# A nanobody against a bacterial sulfur carrier, one swap at a time

The starting design is a 118-residue nanobody that lays its three CDRs and part of its framework against the sulfur carrier subunit of bacterial molybdopterin synthase. All structures and binding effects here are computed, and none has been measured.

Target: MQIQLFATYRDIVNAKTVDVPVTESMTTIKELLQSLINLFPAFQKELFLDETQLSLKPHVHIFVNGRNIIHLQGLNTPFTFKDEIALIPPVGGG

Starting design: QVQLVESGGGLVQAGGSLRLSCAASGSTISTMDMGWYRQAPGKERELVAAIDSDGDLTYYADSVKGRFTISRDNAKNTVYLQMNSLKPEDTAVYYCAAYDLITRAYYWGQGTQVTVSS

The predicted pose of the binder on its target:
Amino acid sequence: MQIQLFATYRDIVNAKTVDVPVTESMTTIKELLQSLINLFPAFQKELFLDETQLSLKPHVHIFVNGRNIIHLQGLNTPFTFKDEIALIPPVGGG
Amino acid sequence: QVQLVESGGGLVQAGGSLRLSCAASGSTISTMDMGWYRQAPGKERELVAAIDSDGDLTYYADSVKGRFTISRDNAKNTVYLQMNSLKPEDTAVYYCAAYDLITRAYYWGQGTQVTVSS
């Protein structure tokens, strides 16, 4: 499953995209992010409030087909391998 | 010091087109990921489009896909947003944003108003 990476997330992987292993039983964004963290542990503290992985940090934006998952089902948002998924930081005020 | 200056906003009828420009000074944008964001009154600032430092990777909000195009010209130190088939719901202040991959700094422009009348 390919994920597109911008800004600070690009620095973690040192690439514009990352191919994340997925299984047939992985159906939600939470599970996709867990697979990403297995490859790149630094994403744990960049994406989640704590080790429980129940809540994303404020200002973490994850997009599925151009929609922020906060407007979908959050971490329970389903995905398919056809989906366009990107991590784009919110660029809070400067 | 890096500055981003948006231009090209204005009043346009629904179905019309505008081209926004974001001119950078103080550093080259060749090492920066760039984006366009917008904010309507009383709403959160939202992503419109993003483009990576060499222009190979673009990403669009669902609401603008097929109508808006982000592009960059590193030689002119400028990022563009071509907006076609404009709708009243596109009315917002449009902000240019940059992330410098070398210095790890974020930059924002002051914004340009786009108003789409029915």

Numbering runs sequentially along each chain, not by an antibody scheme. Binder aspartates in CDR1 and CDR2 face the target's Arg10 and Lys16. CDR2 also covers the target's Phe6, Phe63 and Ile88, CDR3 lies against its Ala7, Thr8 and Asp11, and the framework holds its tail around Val91. Each candidate makes one swap in the working design, the best so far, and is compared with it.

## The helix around Arg10 and Asp11

Is binding to the target preserved, improved or reduced following Tyr99His?

Prediction: Greatly reduced. In CDR3, Tyr99 rests against the target's Ala7 and Thr8 and hydrogen-bonds to its Asp11. With histidine, no reliable binding pose emerges. The shorter ring may be unable to do both jobs.

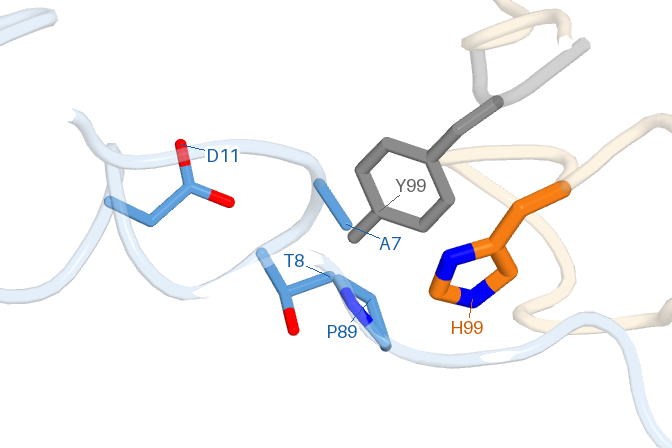
Tyr99His near Ala7, Thr8 and Asp11, with the old side chain gray, the new one orange and target residues blue. These views use one predicted model apiece and draw its polar contacts as dashes; only those that persist from model to model count as bonds in the text.

Where does the Leu101Ile candidate land relative to the working design?

Prediction: Below it. Both side chains lie against the target's Arg10 from CDR3, so the contacts do not explain the drop.

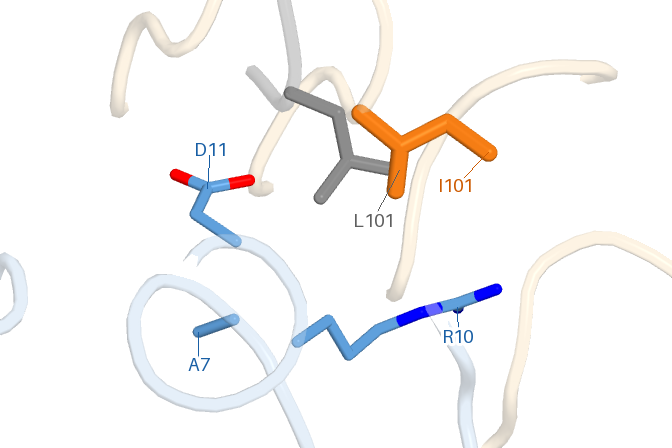
Leu101Ile with the target's Ala7, Arg10 and Asp11.

Does Ser53Asp raise, lower or preserve binding?

Prediction: It raises it. In CDR2, serine's hydrogen bond to the target's Arg10 becomes a salt bridge. Pairing opposite charges apparently outweighs the loss of a hydrogen bond from binder Trp108 to the backbone of the target's Val91. Asp53 joins the working design.

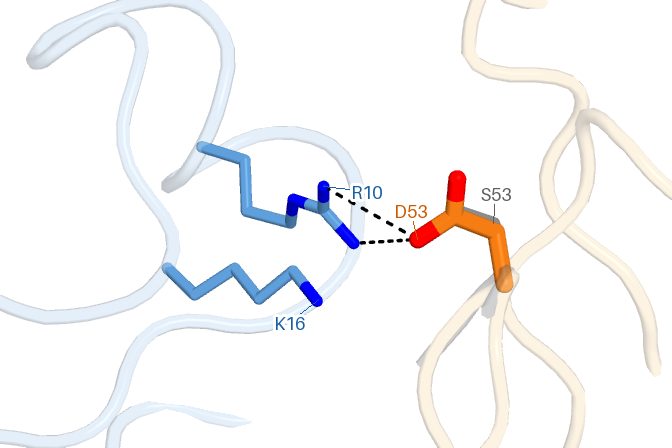
Ser53Asp beside the target's Arg10 and Lys16.

True or false: Tyr99Ile changes binding very little?

Prediction: False; binding deteriorates. Isoleucine still touches the target's Ala7 and picks up its Val91, but gives up Thr8 and has no polar group to offer Asp11. Hydrophobic bulk seems only a partial substitute for tyrosine.

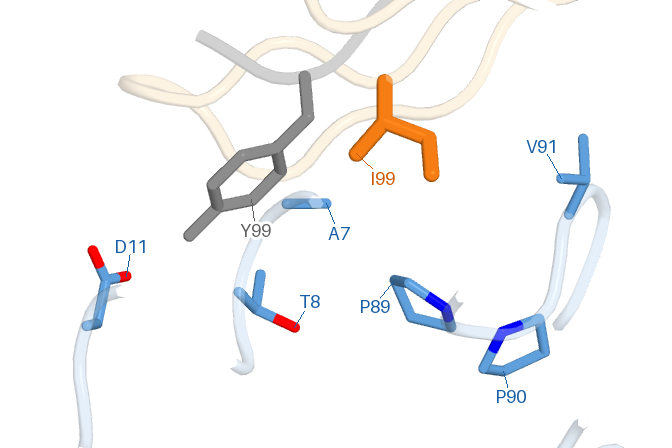
Tyr99Ile among the target's Ala7, Thr8, Asp11 and Val91.

## The sheet face and the neighbouring helix

How does Tyr59Ser alter the way the binder recognises the target?

Prediction: Recognition worsens sharply. Tyr59, in CDR2, spreads across target residues including Phe6, Phe63, Ala86 and Ile88, and hydrogen-bonds to the backbone of Asn65, Gly66 and Glu84. Serine only grazes Phe63 and Ile88, and is probably too small to cover this surface.

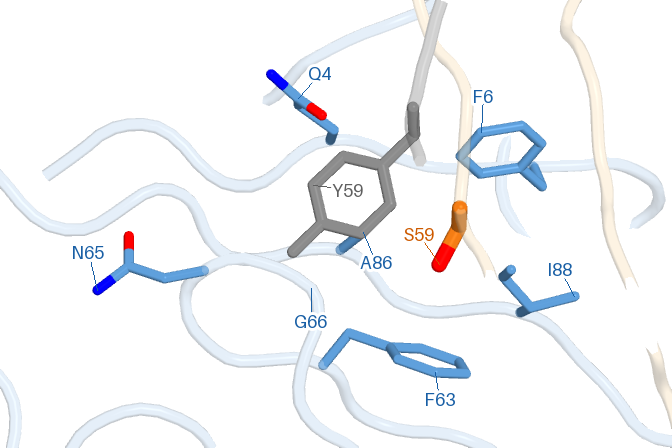
Tyr59Ser over the target's Phe6, Phe63, Gly66 and Ile88.

With Asp53 now present, is binding preserved, improved or reduced following Leu101Ile?

Prediction: Reduced. Contact with the target's Arg10 persists, while its Lys16 trades binder Asp56 for Asp53 as a partner. Isoleucine branches closer to the backbone than leucine and may suit the loop less well, though the contacts cannot confirm this.

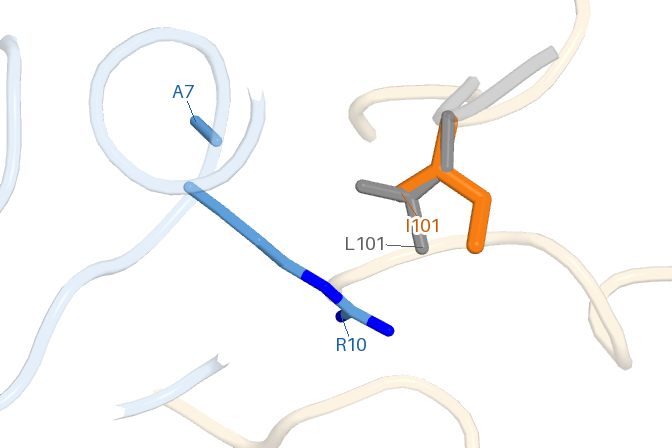
Leu101Ile next to the target's Ala7 and Arg10.

Where does Tyr59His land relative to the working design?

Prediction: Far below it. Histidine keeps the target's Phe6, Phe63, Ala86 and Ile88, but loses Gln4, Gly66, Glu84 and tyrosine's hydrogen bonds to the backbone. Keeping a ring over the hydrophobic patch appears not to be enough.

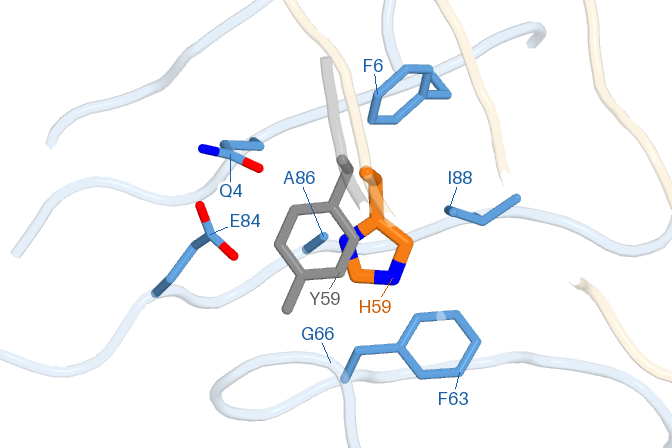
Tyr59His against the target's Phe6, Phe63, Ala86 and Ile88.

Does Asp53Ala raise, lower or preserve binding?

Prediction: It lowers it. The salt bridge to the target's Arg10 gives way to a faint contact from a methyl group. Since aspartate outperforms both serine and alanine, its negative charge is the likely advantage.

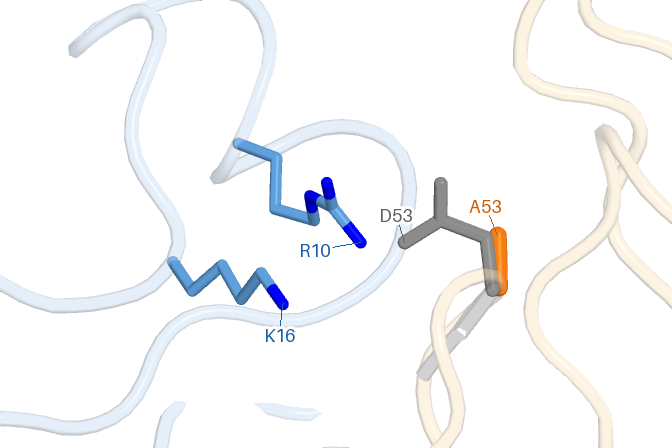
Asp53Ala near the target's Arg10 and Lys16.

True or false: Tyr99Ser leaves binding much as it is?

Prediction: False; binding deteriorates badly. Serine has a hydroxyl too, but it just brushes the target's Ala7 and makes no bond to Asp11. Binder Asp62 also lets go of the target's Gly66 and Arg67. The hydroxyl seems to need tyrosine's ring to carry it far enough.

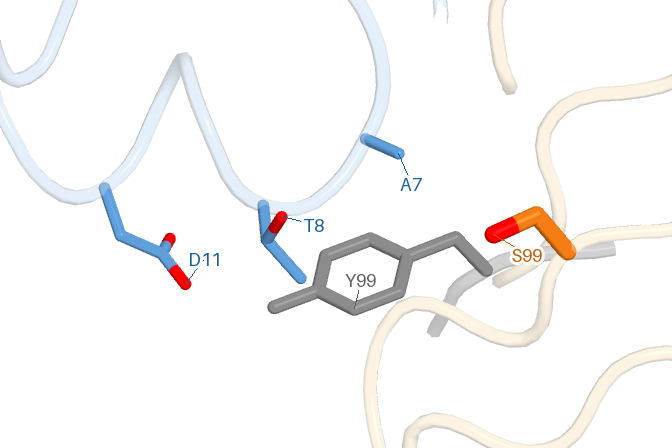
Tyr99Ser with the target's Ala7, Thr8 and Asp11.

## Around Phe6 and Ala7

How does Ala50Tyr alter recognition of the target?

Prediction: Recognition worsens. From CDR2, tyrosine meets the same target residues as alanine, Phe6 and Ile88, while binder Asp62 loses its hold on the target's Gly66. The large ring may crowd a spot that a methyl group already fills.

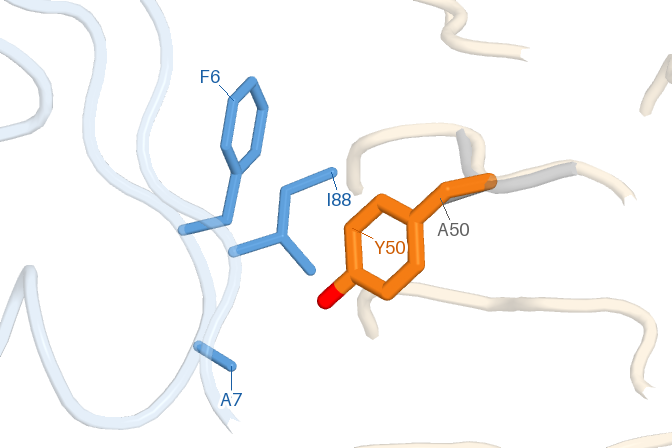
Ala50Tyr by the target's Phe6, Ala7 and Ile88, with the old binder laid onto the new pose.

Is binding preserved, improved or reduced following Asp52Trp?

Prediction: Improved. This CDR2 aspartate forms a salt bridge with the target's Lys16. Tryptophan gives that up, but lies against the target's Leu5, Phe6, Lys16 and Ile88 and hydrogen-bonds to the Leu5 backbone. With other binder aspartates still serving Lys16, covering hydrophobic surface is plausibly worth more.

The surroundings adjust too: binder Leu57 and Tyr59 leave the target's Phe6, binder Asp33 settles against it, and binder Glu44 gains a hydrogen bond to the target's His59. Trp52 is carried forward.

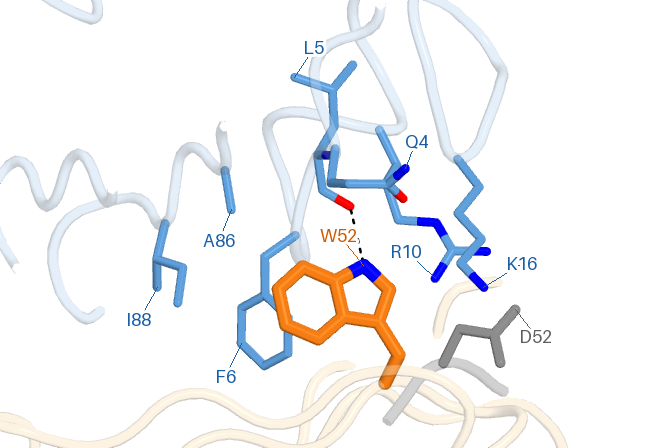
Asp52Trp amid the target's Leu5, Phe6, Lys16 and Ile88.

Where does Leu57Tyr land relative to the working design?

Prediction: Far below it. Leu57, in CDR2, touches only the target's Gln4. Tyrosine adds Phe6, Ala86 and a hydrogen bond to Glu84, yet binder Asp33 no longer rests against the target's Phe6 and Ala7. The local gains may disturb the fit elsewhere, although the contacts hardly account for so large a fall.

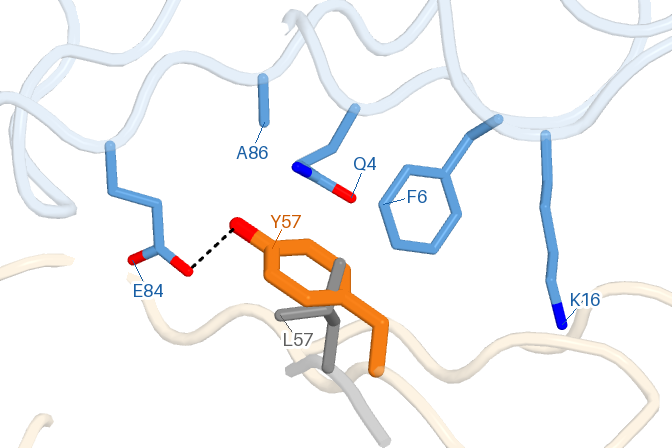
Leu57Tyr with the target's Gln4, Phe6, Glu84 and Ala86.

With Trp52 in place, does Tyr99Ser raise, lower or preserve binding?

Prediction: It lowers it steeply. Serine again scarcely reaches the target's Ala7 and loses Thr8 and Asp11, and binder Trp52 slips off the target's Leu5 and Ile88. The gain in CDR2 does not seem to make tyrosine dispensable in CDR3.

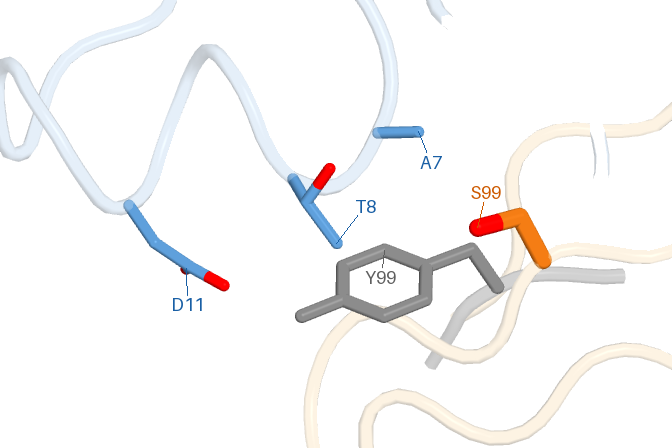
Tyr99Ser facing the target's Ala7, Thr8 and Asp11.

True or false: Asp33Gly makes little difference to binding?

Prediction: False; binding deteriorates severely. From CDR1, Asp33 forms a salt bridge with the target's Arg10, hydrogen-bonds to the Ala7 backbone and touches Phe6. Glycine yields no trustworthy pose. It removes the side chain and loosens the backbone, and either could contribute.

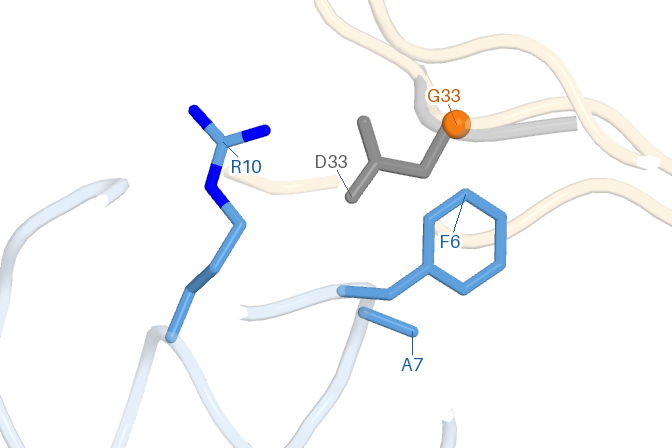
Asp33Gly near the target's Phe6, Ala7 and Arg10, with the variant laid onto the earlier design's pose.

How does Asp33Glu alter recognition of the target?

Prediction: Recognition is essentially unchanged. Glutamate keeps the salt bridge to the target's Arg10 and the hydrogen bond to the Ala7 backbone, while nearby contacts reshuffle. Set beside glycine, this suggests that the carboxylate matters more than its exact reach. The working design keeps Asp33.

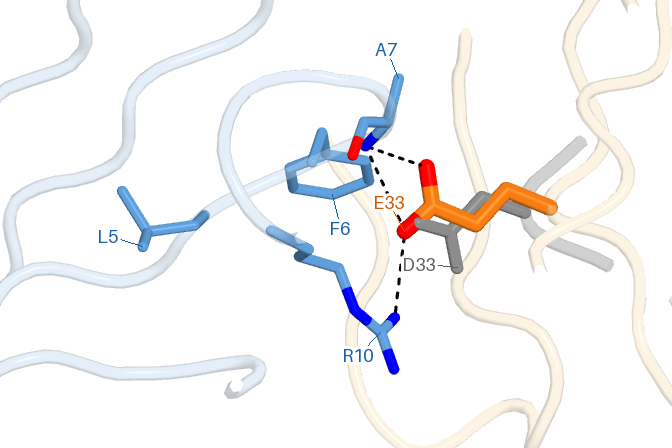
Asp33Glu with the target's Phe6, Ala7 and Arg10.

## The surface around Phe63

Is binding preserved, improved or reduced following Tyr59Phe?

Prediction: Greatly reduced. By now Tyr59 touches the target's Phe63, Gly66, Ala86 and Ile88, without its earlier hydrogen bonds. Phenylalanine retains only Phe63 and Gly66, and binder Asp62 loses its bonds to the target's Arg67 and Asn68. Removing the hydroxyl may shift how this side of the binder sits.

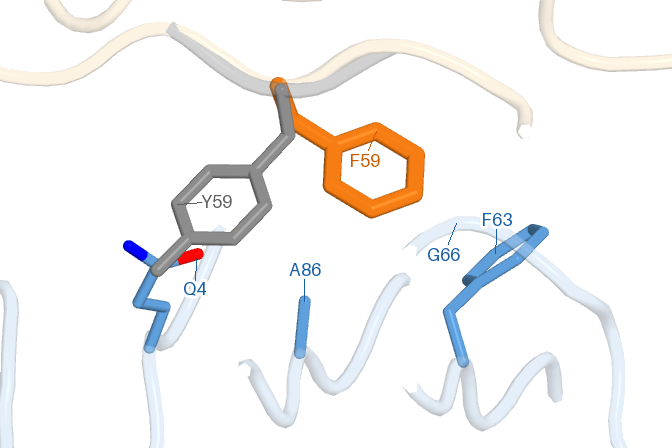
Tyr59Phe by the target's Phe63, Gly66 and Ala86, with the old binder laid onto the new pose.

Where does Tyr59Gln land relative to the working design?

Prediction: Above it. Glutamine keeps the target's Phe63, Ala86 and Ile88 and releases Gly66. Binder Trp52 extends to the target's Ala86, while binder Asp56 loses its salt bridge to Lys16. A flexible chain with a polar tip may share this surface with Trp52 better than a ring does. That is tentative, since histidine made similar contacts and fared badly, albeit before Trp52 arrived. Gln59 is kept.

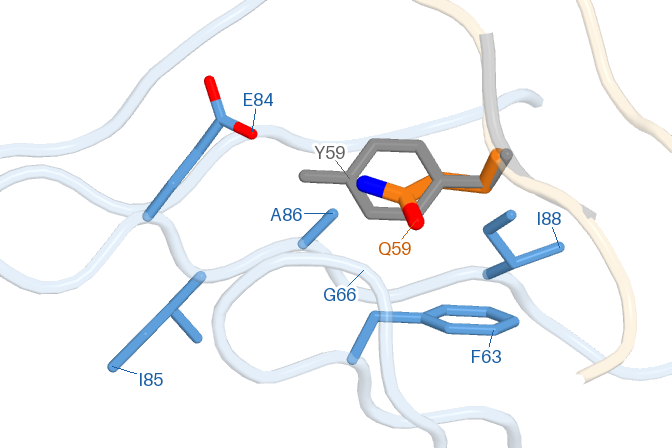
Tyr59Gln against the target's Phe63, Ala86 and Ile88.

## What this target wants

The best design overall carries Asp52Trp + Ser53Asp + Tyr59Gln. It is predicted to bind far better than the starting design, with a confidently modelled interface.

Final design: QVQLVESGGGLVQAGGSLRLSCAASGSTISTMDMGWYRQAPGKERELVAAIWDDGDLTQYADSVKGRFTISRDNAKNTVYLQMNSLKPEDTAVYYCAAYDLITRAYYWGQGTQVTVSS

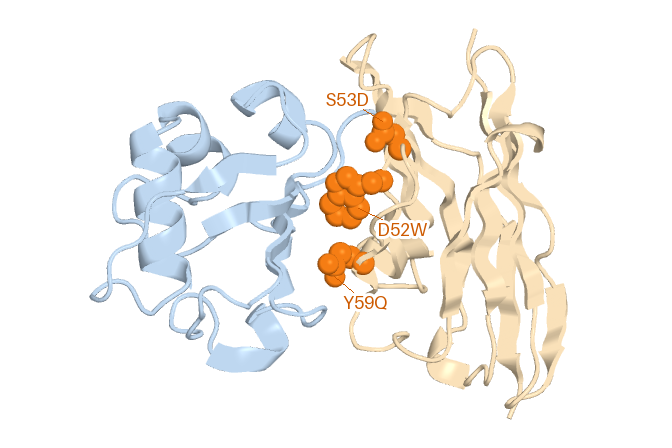
The whole final complex, with the target pale blue, the binder pale orange and side chains that differ from the start as orange spheres.

The predictions favor negative charge facing the target's Arg10, supplied by aspartate or glutamate at binder position 33 and aspartate at 53. They favor tyrosine at 99, which both covers the target's Ala7 and Thr8 and reaches its Asp11, and leucine over isoleucine at 101.

On the target's hydrophobic face, they favor tryptophan at binder position 52, spanning Leu5, Phe6 and Ile88. Alongside it, glutamine does best at 59, followed by tyrosine. The framework contacts around the target's Arg67 and Val91 are part of the modelled interface, but no swap tests them directly.

The predictions argue against tyrosine at binder positions 50 and 57, against serine, histidine or phenylalanine at 59, and against trimming the side chains at 33, 53 and 99. Added bulk is favored only selectively, and extra contacts at one position do not guarantee better predicted binding.